The starting design was a nanobody modelled against ThiS, a sulfur carrier protein from Paludibaculum. It lay across the target's strands and the end of a helix, making contact through CDR2, CDR3 and part of its framework. Every structure and binding effect described here was predicted by computer, and none was measured.

The target sequence was: MPIKVNGEDRIVPAGLNIRQLLAHLGLDSGRVAVELNREIVRKPDWESTAVESGASLEIVTFVGGGSR

The nanobody began as: QVQLVESGGGSVQAGGSLRLSCAASGQTLSTYPVGWFRQAPGKEREGVAALFDYGTSTYYADSVKGRFTVSLDNAKNTVYLQMNSLKPEDTALYYCAAQRLVYDSSGRLKNENYWGQGTQVTVSA

A model of the two together, with the target as the first chain:
Amino acid sequence: MPIKVNGEDRIVPAGLNIRQLLAHLGLDSGRVAVELNREIVRKPDWESTAVESGASLEIVTFVGGGSR
Amino acid sequence: QVQLVESGGGSVQAGGSLRLSCAASGQTLSTYPVGWFRQAPGKEREGVAALFDYGTSTYYADSVKGRFTVSLDNAKNTVYLQMNSLKPEDTALYYCAAQRLVYDSSGRLKNENYWGQGTQVTVSA
């Protein structure tokens, strides 16, 4: 299933929700924020949010978060 | 560092077969999702086939299902694309890519994207 992640074309398995997609990418779910199609999706909604073919994701890390 | 070298492209008549190779050096391909992409003149690049999960899971575009097979040879650190029953519409420049997201030393998320130079496949009617 073709998608974009952080501006790059990628092929990922079909039928994943956001949590499963992060696991597929090898990412620590506690360290990232996710935008799906230019909308922030908060962690409680990841398992209920399907990733469709042609989706655009921005995945960023929490950087410099010593006070949090 | 990963260096990818594609080979196996060429000219073939419709109905023929070719096997593309994507040989890697520097790091083991089994730790990367590896995808085959193609781009024909005047068209957008499209994903054709991919391997995930250390070569145990695959993806194929609908246009190539049943005709193309992707595989990994860990011992040779090489991914293959077997293309059977080729059609003129399969004519394109074919690329392999090894792609993953990693954390750098500062904890920032970074794309590791390695692309080959491409190999031309031409299918005559």

Numbering runs sequentially along each chain and follows no antibody scheme. The binder's F37, A50, F52 and Y59 gathered around target I11, while its R45 formed a salt bridge with target D9. In CDR3, L101, Y103 and L109 met at target L27, and binder Q99, N111 and N113 lay along the target's charged stretch from E8 to R10. A script made swaps in the best design so far, which we'll call the parent sequence.

The first design combined P33E, Y59W and L109I, and predicted affinity increased. In CDR1, the proline had made no steady contact, whereas the glutamate lay against target H24 and hydrogen-bonded to it. In CDR2, the tryptophan covered target M1, P2 and I11, just as the tyrosine had. In CDR3, the isoleucine kept the leucine's contacts with target L27, I59 and T61 and added V60, a plausible fit for a greasy side chain. Binder N111 lost its hydrogen bond to target R10. No single swap could be credited from this comparison, and all three entered the parent sequence.

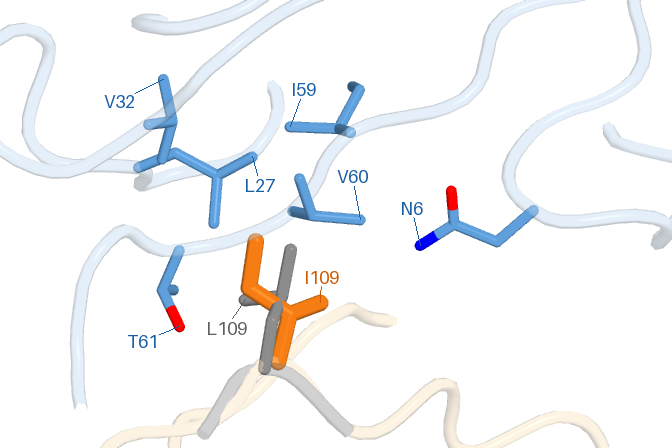
L109I is shown with the old side chain in gray, the new one in orange, and target residues including L27, I59, V60 and T61 in blue. Only one of the repeated predictions is pictured each time, with dashes for its possible hydrogen bonds; only those that persist from model to model count as bonds in the text.

With S106E, in CDR3, predicted affinity stayed about the same. The serine had only grazed target V63, and the glutamate found no lasting partner, so there was apparently little to lose or gain. The parent sequence kept its serine.

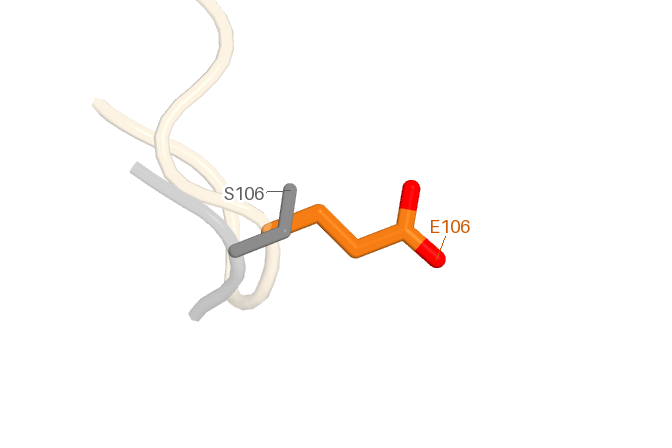
S106E is shown with no target residue near enough to be drawn.

Next door, G107I decreased predicted affinity. Glycine and isoleucine both hydrogen-bonded to target T61 through their backbone, so the contacts did not explain the loss. One possibility was that isoleucine, which branches right beside the backbone, restricted the shape of the loop. The swap was dropped.

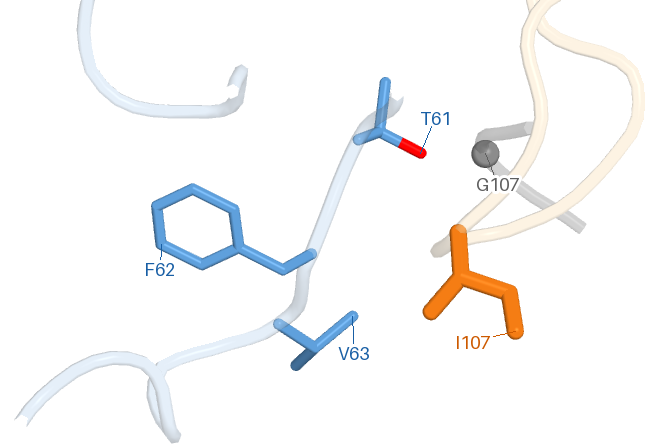
G107I is shown near target T61, F62 and V63, with the old binder laid onto the new pose.

G107E, at the same position, left predicted affinity essentially unchanged. The backbone bond to target T61 survived again. Evidently the loop could do without glycine, which suggested that the trouble with isoleucine lay in its particular shape or chemistry. The parent sequence stayed as it was.

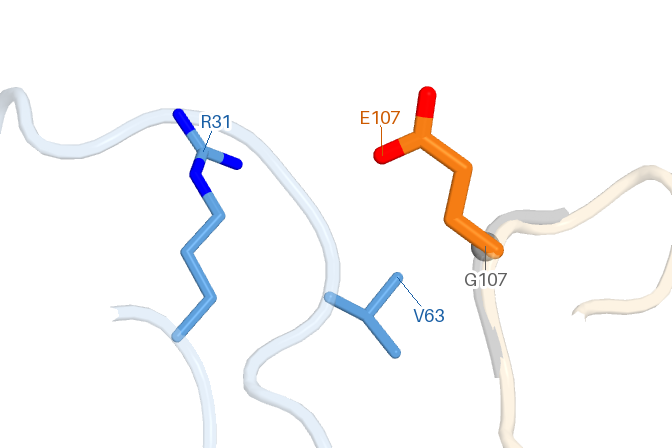
G107E is shown with target R31 and V63.

The next design paired G35F in CDR1 with N113K in CDR3, and predicted affinity decreased sharply. Binder G35 had had no steady contact with the target, and N113 had rested against target E8. The variant could not be placed reliably, so its contacts were unknown. A lysine might seem a natural partner for E8, but a phenyl ring replacing glycine could have crowded the binder's own structure. Either swap could have been responsible, and neither was kept.

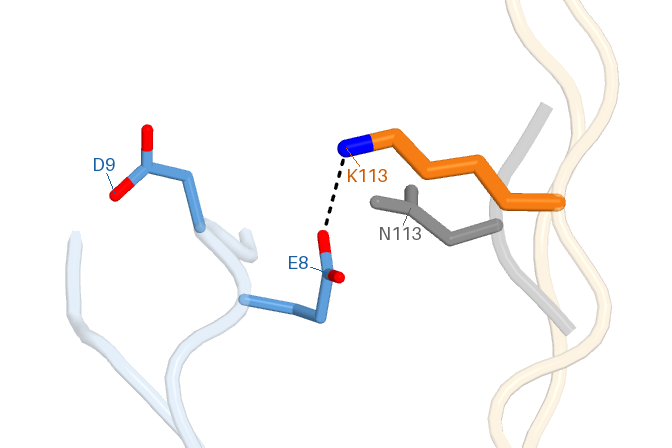
N113K is shown beside target E8 and D9.

A50M, in CDR2, brought a decrease in predicted affinity. The alanine's methyl group had sat against target I11, and with methionine the binding pose became uncertain. Both side chains are hydrophobic, so the likelier problem was size, in a spot already shared with binder F37, F52 and W59. The alanine stayed.

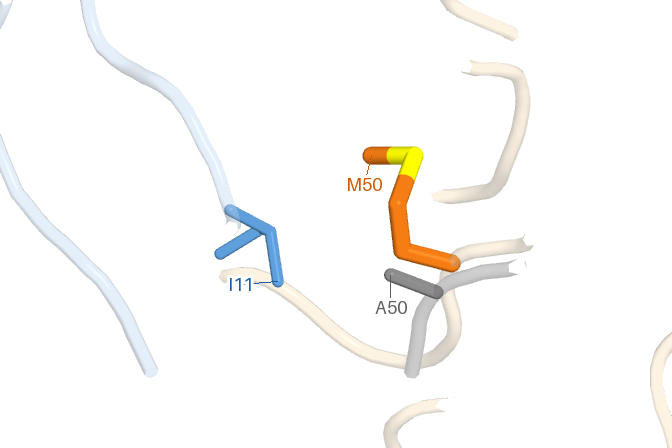
A50M is shown next to target I11.

Then came A50L together with R100Y, and the decrease in predicted affinity was large. Binder R100, in CDR3, had only brushed target R10, while A50 had been in direct contact with target I11. Again no dependable pose emerged. The result fitted the idea that position 50 had little spare room, although the tyrosine might have done harm of its own. Both swaps were discarded.

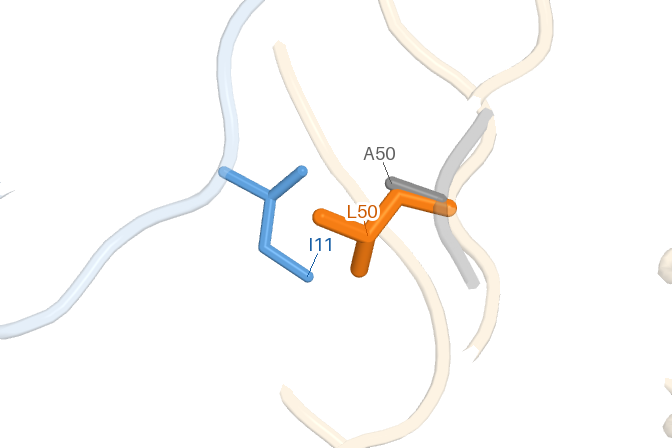
A50L is shown near target I11, with the variant laid onto the earlier design's pose.

Predicted affinity decreased steeply when F52S was combined with N113H. In CDR2, the phenylalanine had spread across target I11, V12, P13 and H24, a surface that a small, polar serine could hardly cover. Losing that ring was a reasonable explanation, but the pose was too uncertain to check, and the histidine had also replaced a residue touching target E8. The parent sequence took neither swap.

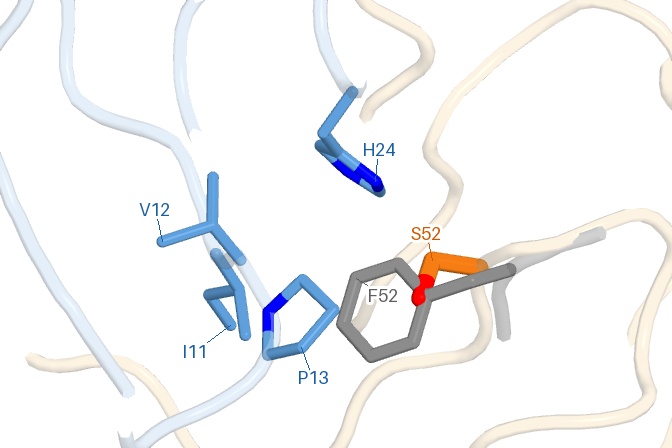
F52S is shown with target I11, V12, P13 and H24.

A design carrying Q99H and N113D, both in CDR3, held predicted affinity roughly level. The histidine did what the glutamine had done, hydrogen-bonding to the backbone of target D9 and leaning on target R10. The aspartate still touched target E8, although it brought a negative charge close to another. Perhaps that repulsion was mild, or perhaps the histidine offset it. The pair was not carried forward.

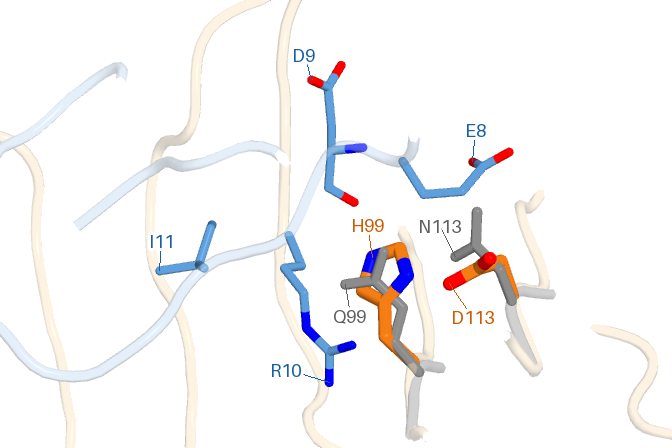
Q99H and N113D are shown along target E8, D9, R10 and I11.

Y103N, further along CDR3, decreased predicted affinity. The tyrosine had lain against target L27, R31 and T61 and hydrogen-bonded to the backbone of target D28. The asparagine held none of these contacts. It can form hydrogen bonds too, but it presumably lacked the reach and the broad face of the aromatic ring. The tyrosine was retained.

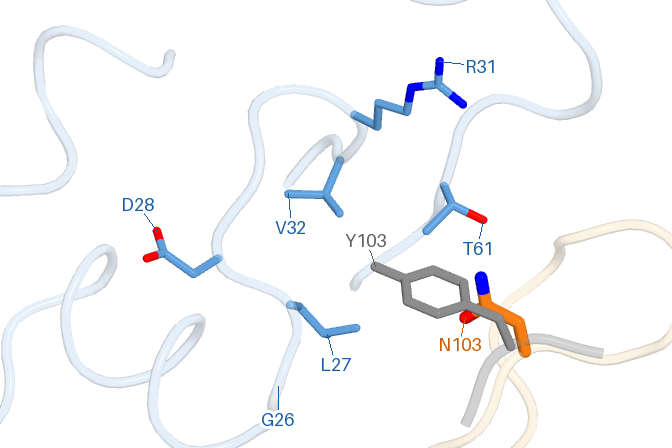
Y103N is shown with target residues including L27, D28, R31 and T61.

When S106Y and G107T were made together, predicted affinity decreased. Position 106 went from a glancing touch on target V63 to a hydrogen bond between its own backbone and target R31, and position 107 kept its backbone bond to target T61. Those contacts gave no reason for a loss. Threonine does branch beside the backbone, like isoleucine and unlike the tolerated glutamate, so early branching at 107 remained a possible cause, though the tyrosine could not be ruled out. The design was set aside.

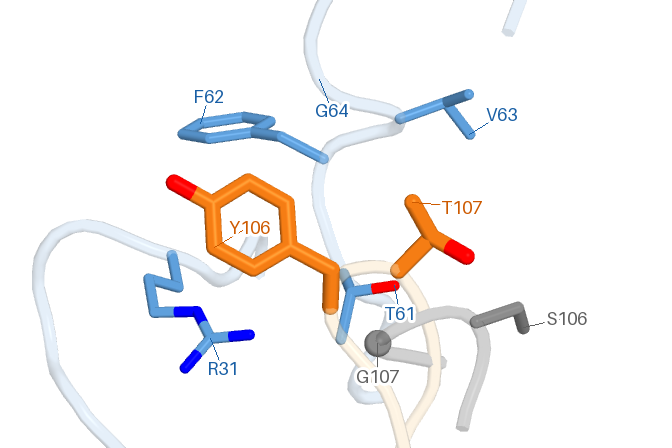
G107T and S106Y are shown near target R31, T61, F62, V63 and G64.

W59Y and E112D came next, and together they increased predicted affinity. Position 59 returned to its original tyrosine, which here touched target M1 and I11 but not P2. At 112, in CDR3, neither acid made steady contact with the target. Elsewhere, binder L101 gained a hydrophobic contact with target V5. The shorter aspartate may have let CDR3 settle differently, but the two swaps were never separated. Both went into the parent sequence.

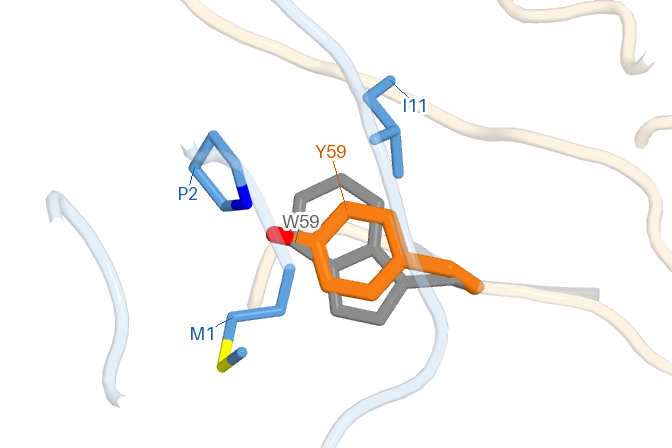
W59Y is shown against target M1, P2 and I11.

E33P restored the original proline in CDR1, and predicted affinity decreased greatly. In this parent sequence the glutamate had formed a salt bridge with target R10, besides touching and hydrogen-bonding to target H24. Proline did none of that. The effects extended into CDR3, where L101 lost target V5, N111 lost its bond to that residue's backbone, and N113 traded a hydrogen bond with target E8 for one with R10. Because this swap stood alone, it showed that E33 mattered to the prediction, probably because its carboxylate suited both the arginine and the histidine. The glutamate stayed.

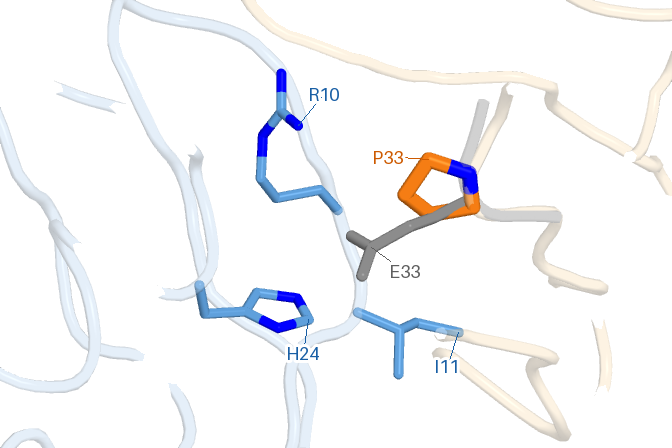
E33P is shown with target R10, I11 and H24.

Combining E33P with F52H also produced a large decrease in predicted affinity. The histidine reached the same target residues as the phenylalanine, I11, V12, P13 and H24, while the proline again gave up the links to R10 and H24. Binder L101 lost target V5, and binder N111 lost its bonds to the backbone at target V5 and N6. Since E33P alone had been so costly, this design said little about histidine at 52, and it was dropped.

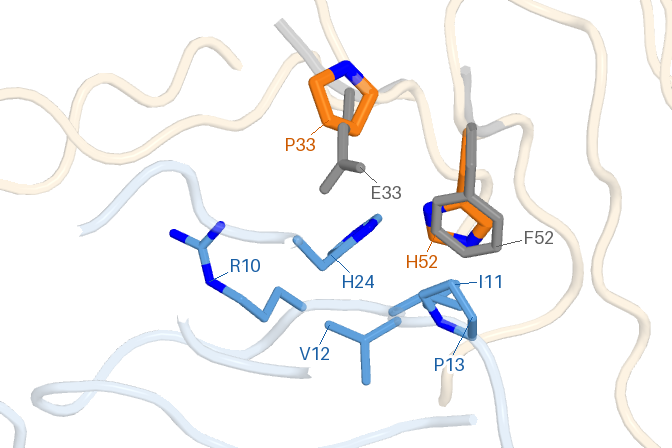
F52H and E33P are shown with target R10, I11, V12, P13 and H24.

With Q99T, in CDR3, predicted affinity increased. The threonine stayed against target R10 but gave up the glutamine's hydrogen bond to the backbone of target D9. The contacts alone therefore did not account for the gain. A shorter, less flexible side chain may have fitted more easily beside the arginine, and a hydrogen bond can be worth little when water offers an equally good one. T99 joined the parent sequence.

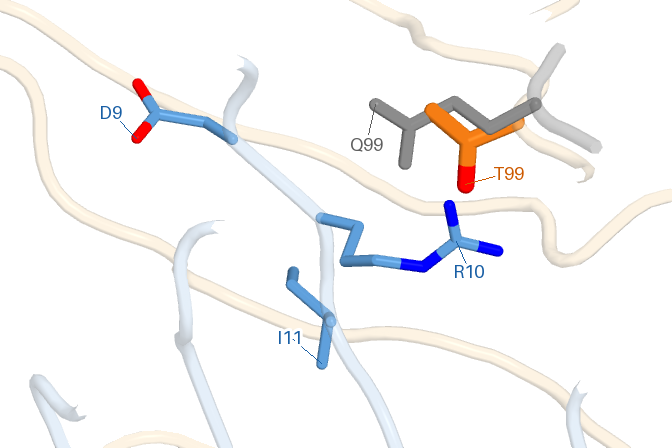
Q99T is shown beside target D9, R10 and I11.

N113H, this time on its own, decreased predicted affinity sharply. The histidine kept the asparagine's hydrogen bond to target E8 and also pressed against that residue, but binder T99 lost its contact with target R10. The bulkier ring may have shifted how CDR3 sat on the strand. This also meant that the earlier loss with F52S and N113H could not be pinned on the serine. The asparagine was kept.

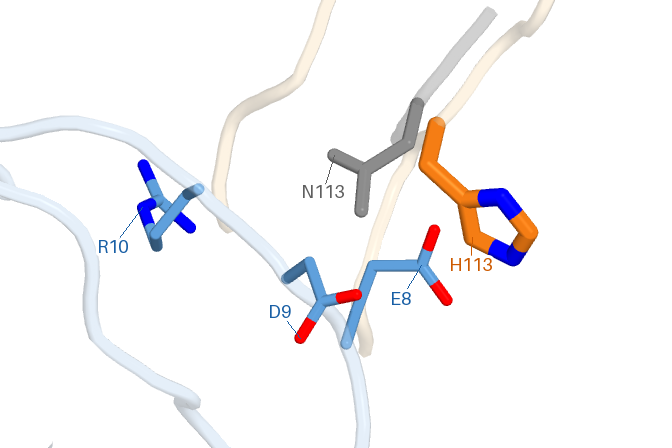
N113H is shown with target E8, D9 and R10.

The best design overall was the one produced by Q99T. It differed from the start by P33E, Q99T, L109I and E112D, its modelled interface was confident, and its predicted affinity was far higher.

Its sequence was: QVQLVESGGGSVQAGGSLRLSCAASGQTLSTYEVGWFRQAPGKEREGVAALFDYGTSTYYADSVKGRFTVSLDNAKNTVYLQMNSLKPEDTALYYCAATRLVYDSSGRIKNDNYWGQGTQVTVSA

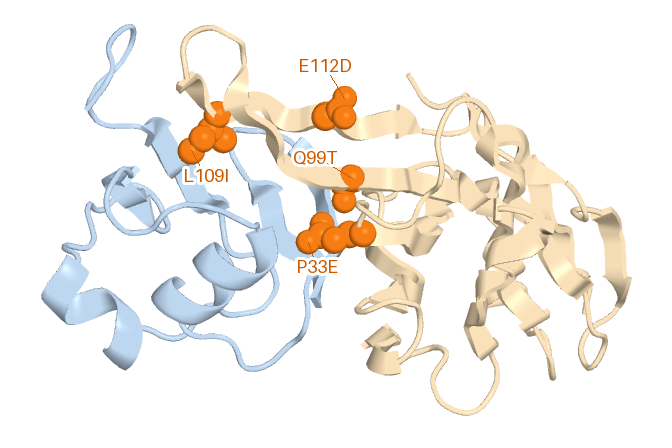
The whole final complex is shown with the target in pale blue, the binder in pale orange, and the side chains that differ from the start as orange spheres.

So what did this target want from a binder? Most clearly, the predictions favored a glutamate at 33 to engage target R10 and H24, and a compact threonine at 99 beside R10. Along the same stretch, the best design paired binder R45 with target D9, and used asparagines at 111 and 113 to hydrogen-bond to the target's backbone and to its E8, respectively.

Around target I11, the predictions favored a small alanine at 50, set among the binder's aromatic F37, F52 and Y59. Around target L27, they favored a tyrosine at 103, accompanied by the hydrophobic L101 and I109, although I109, like D112, was never tested alone. The things to avoid were extra bulk at 50, a short polar residue at 103, histidine at 113, a return to proline at 33 and, more tentatively, a side chain branching next to the backbone at 107.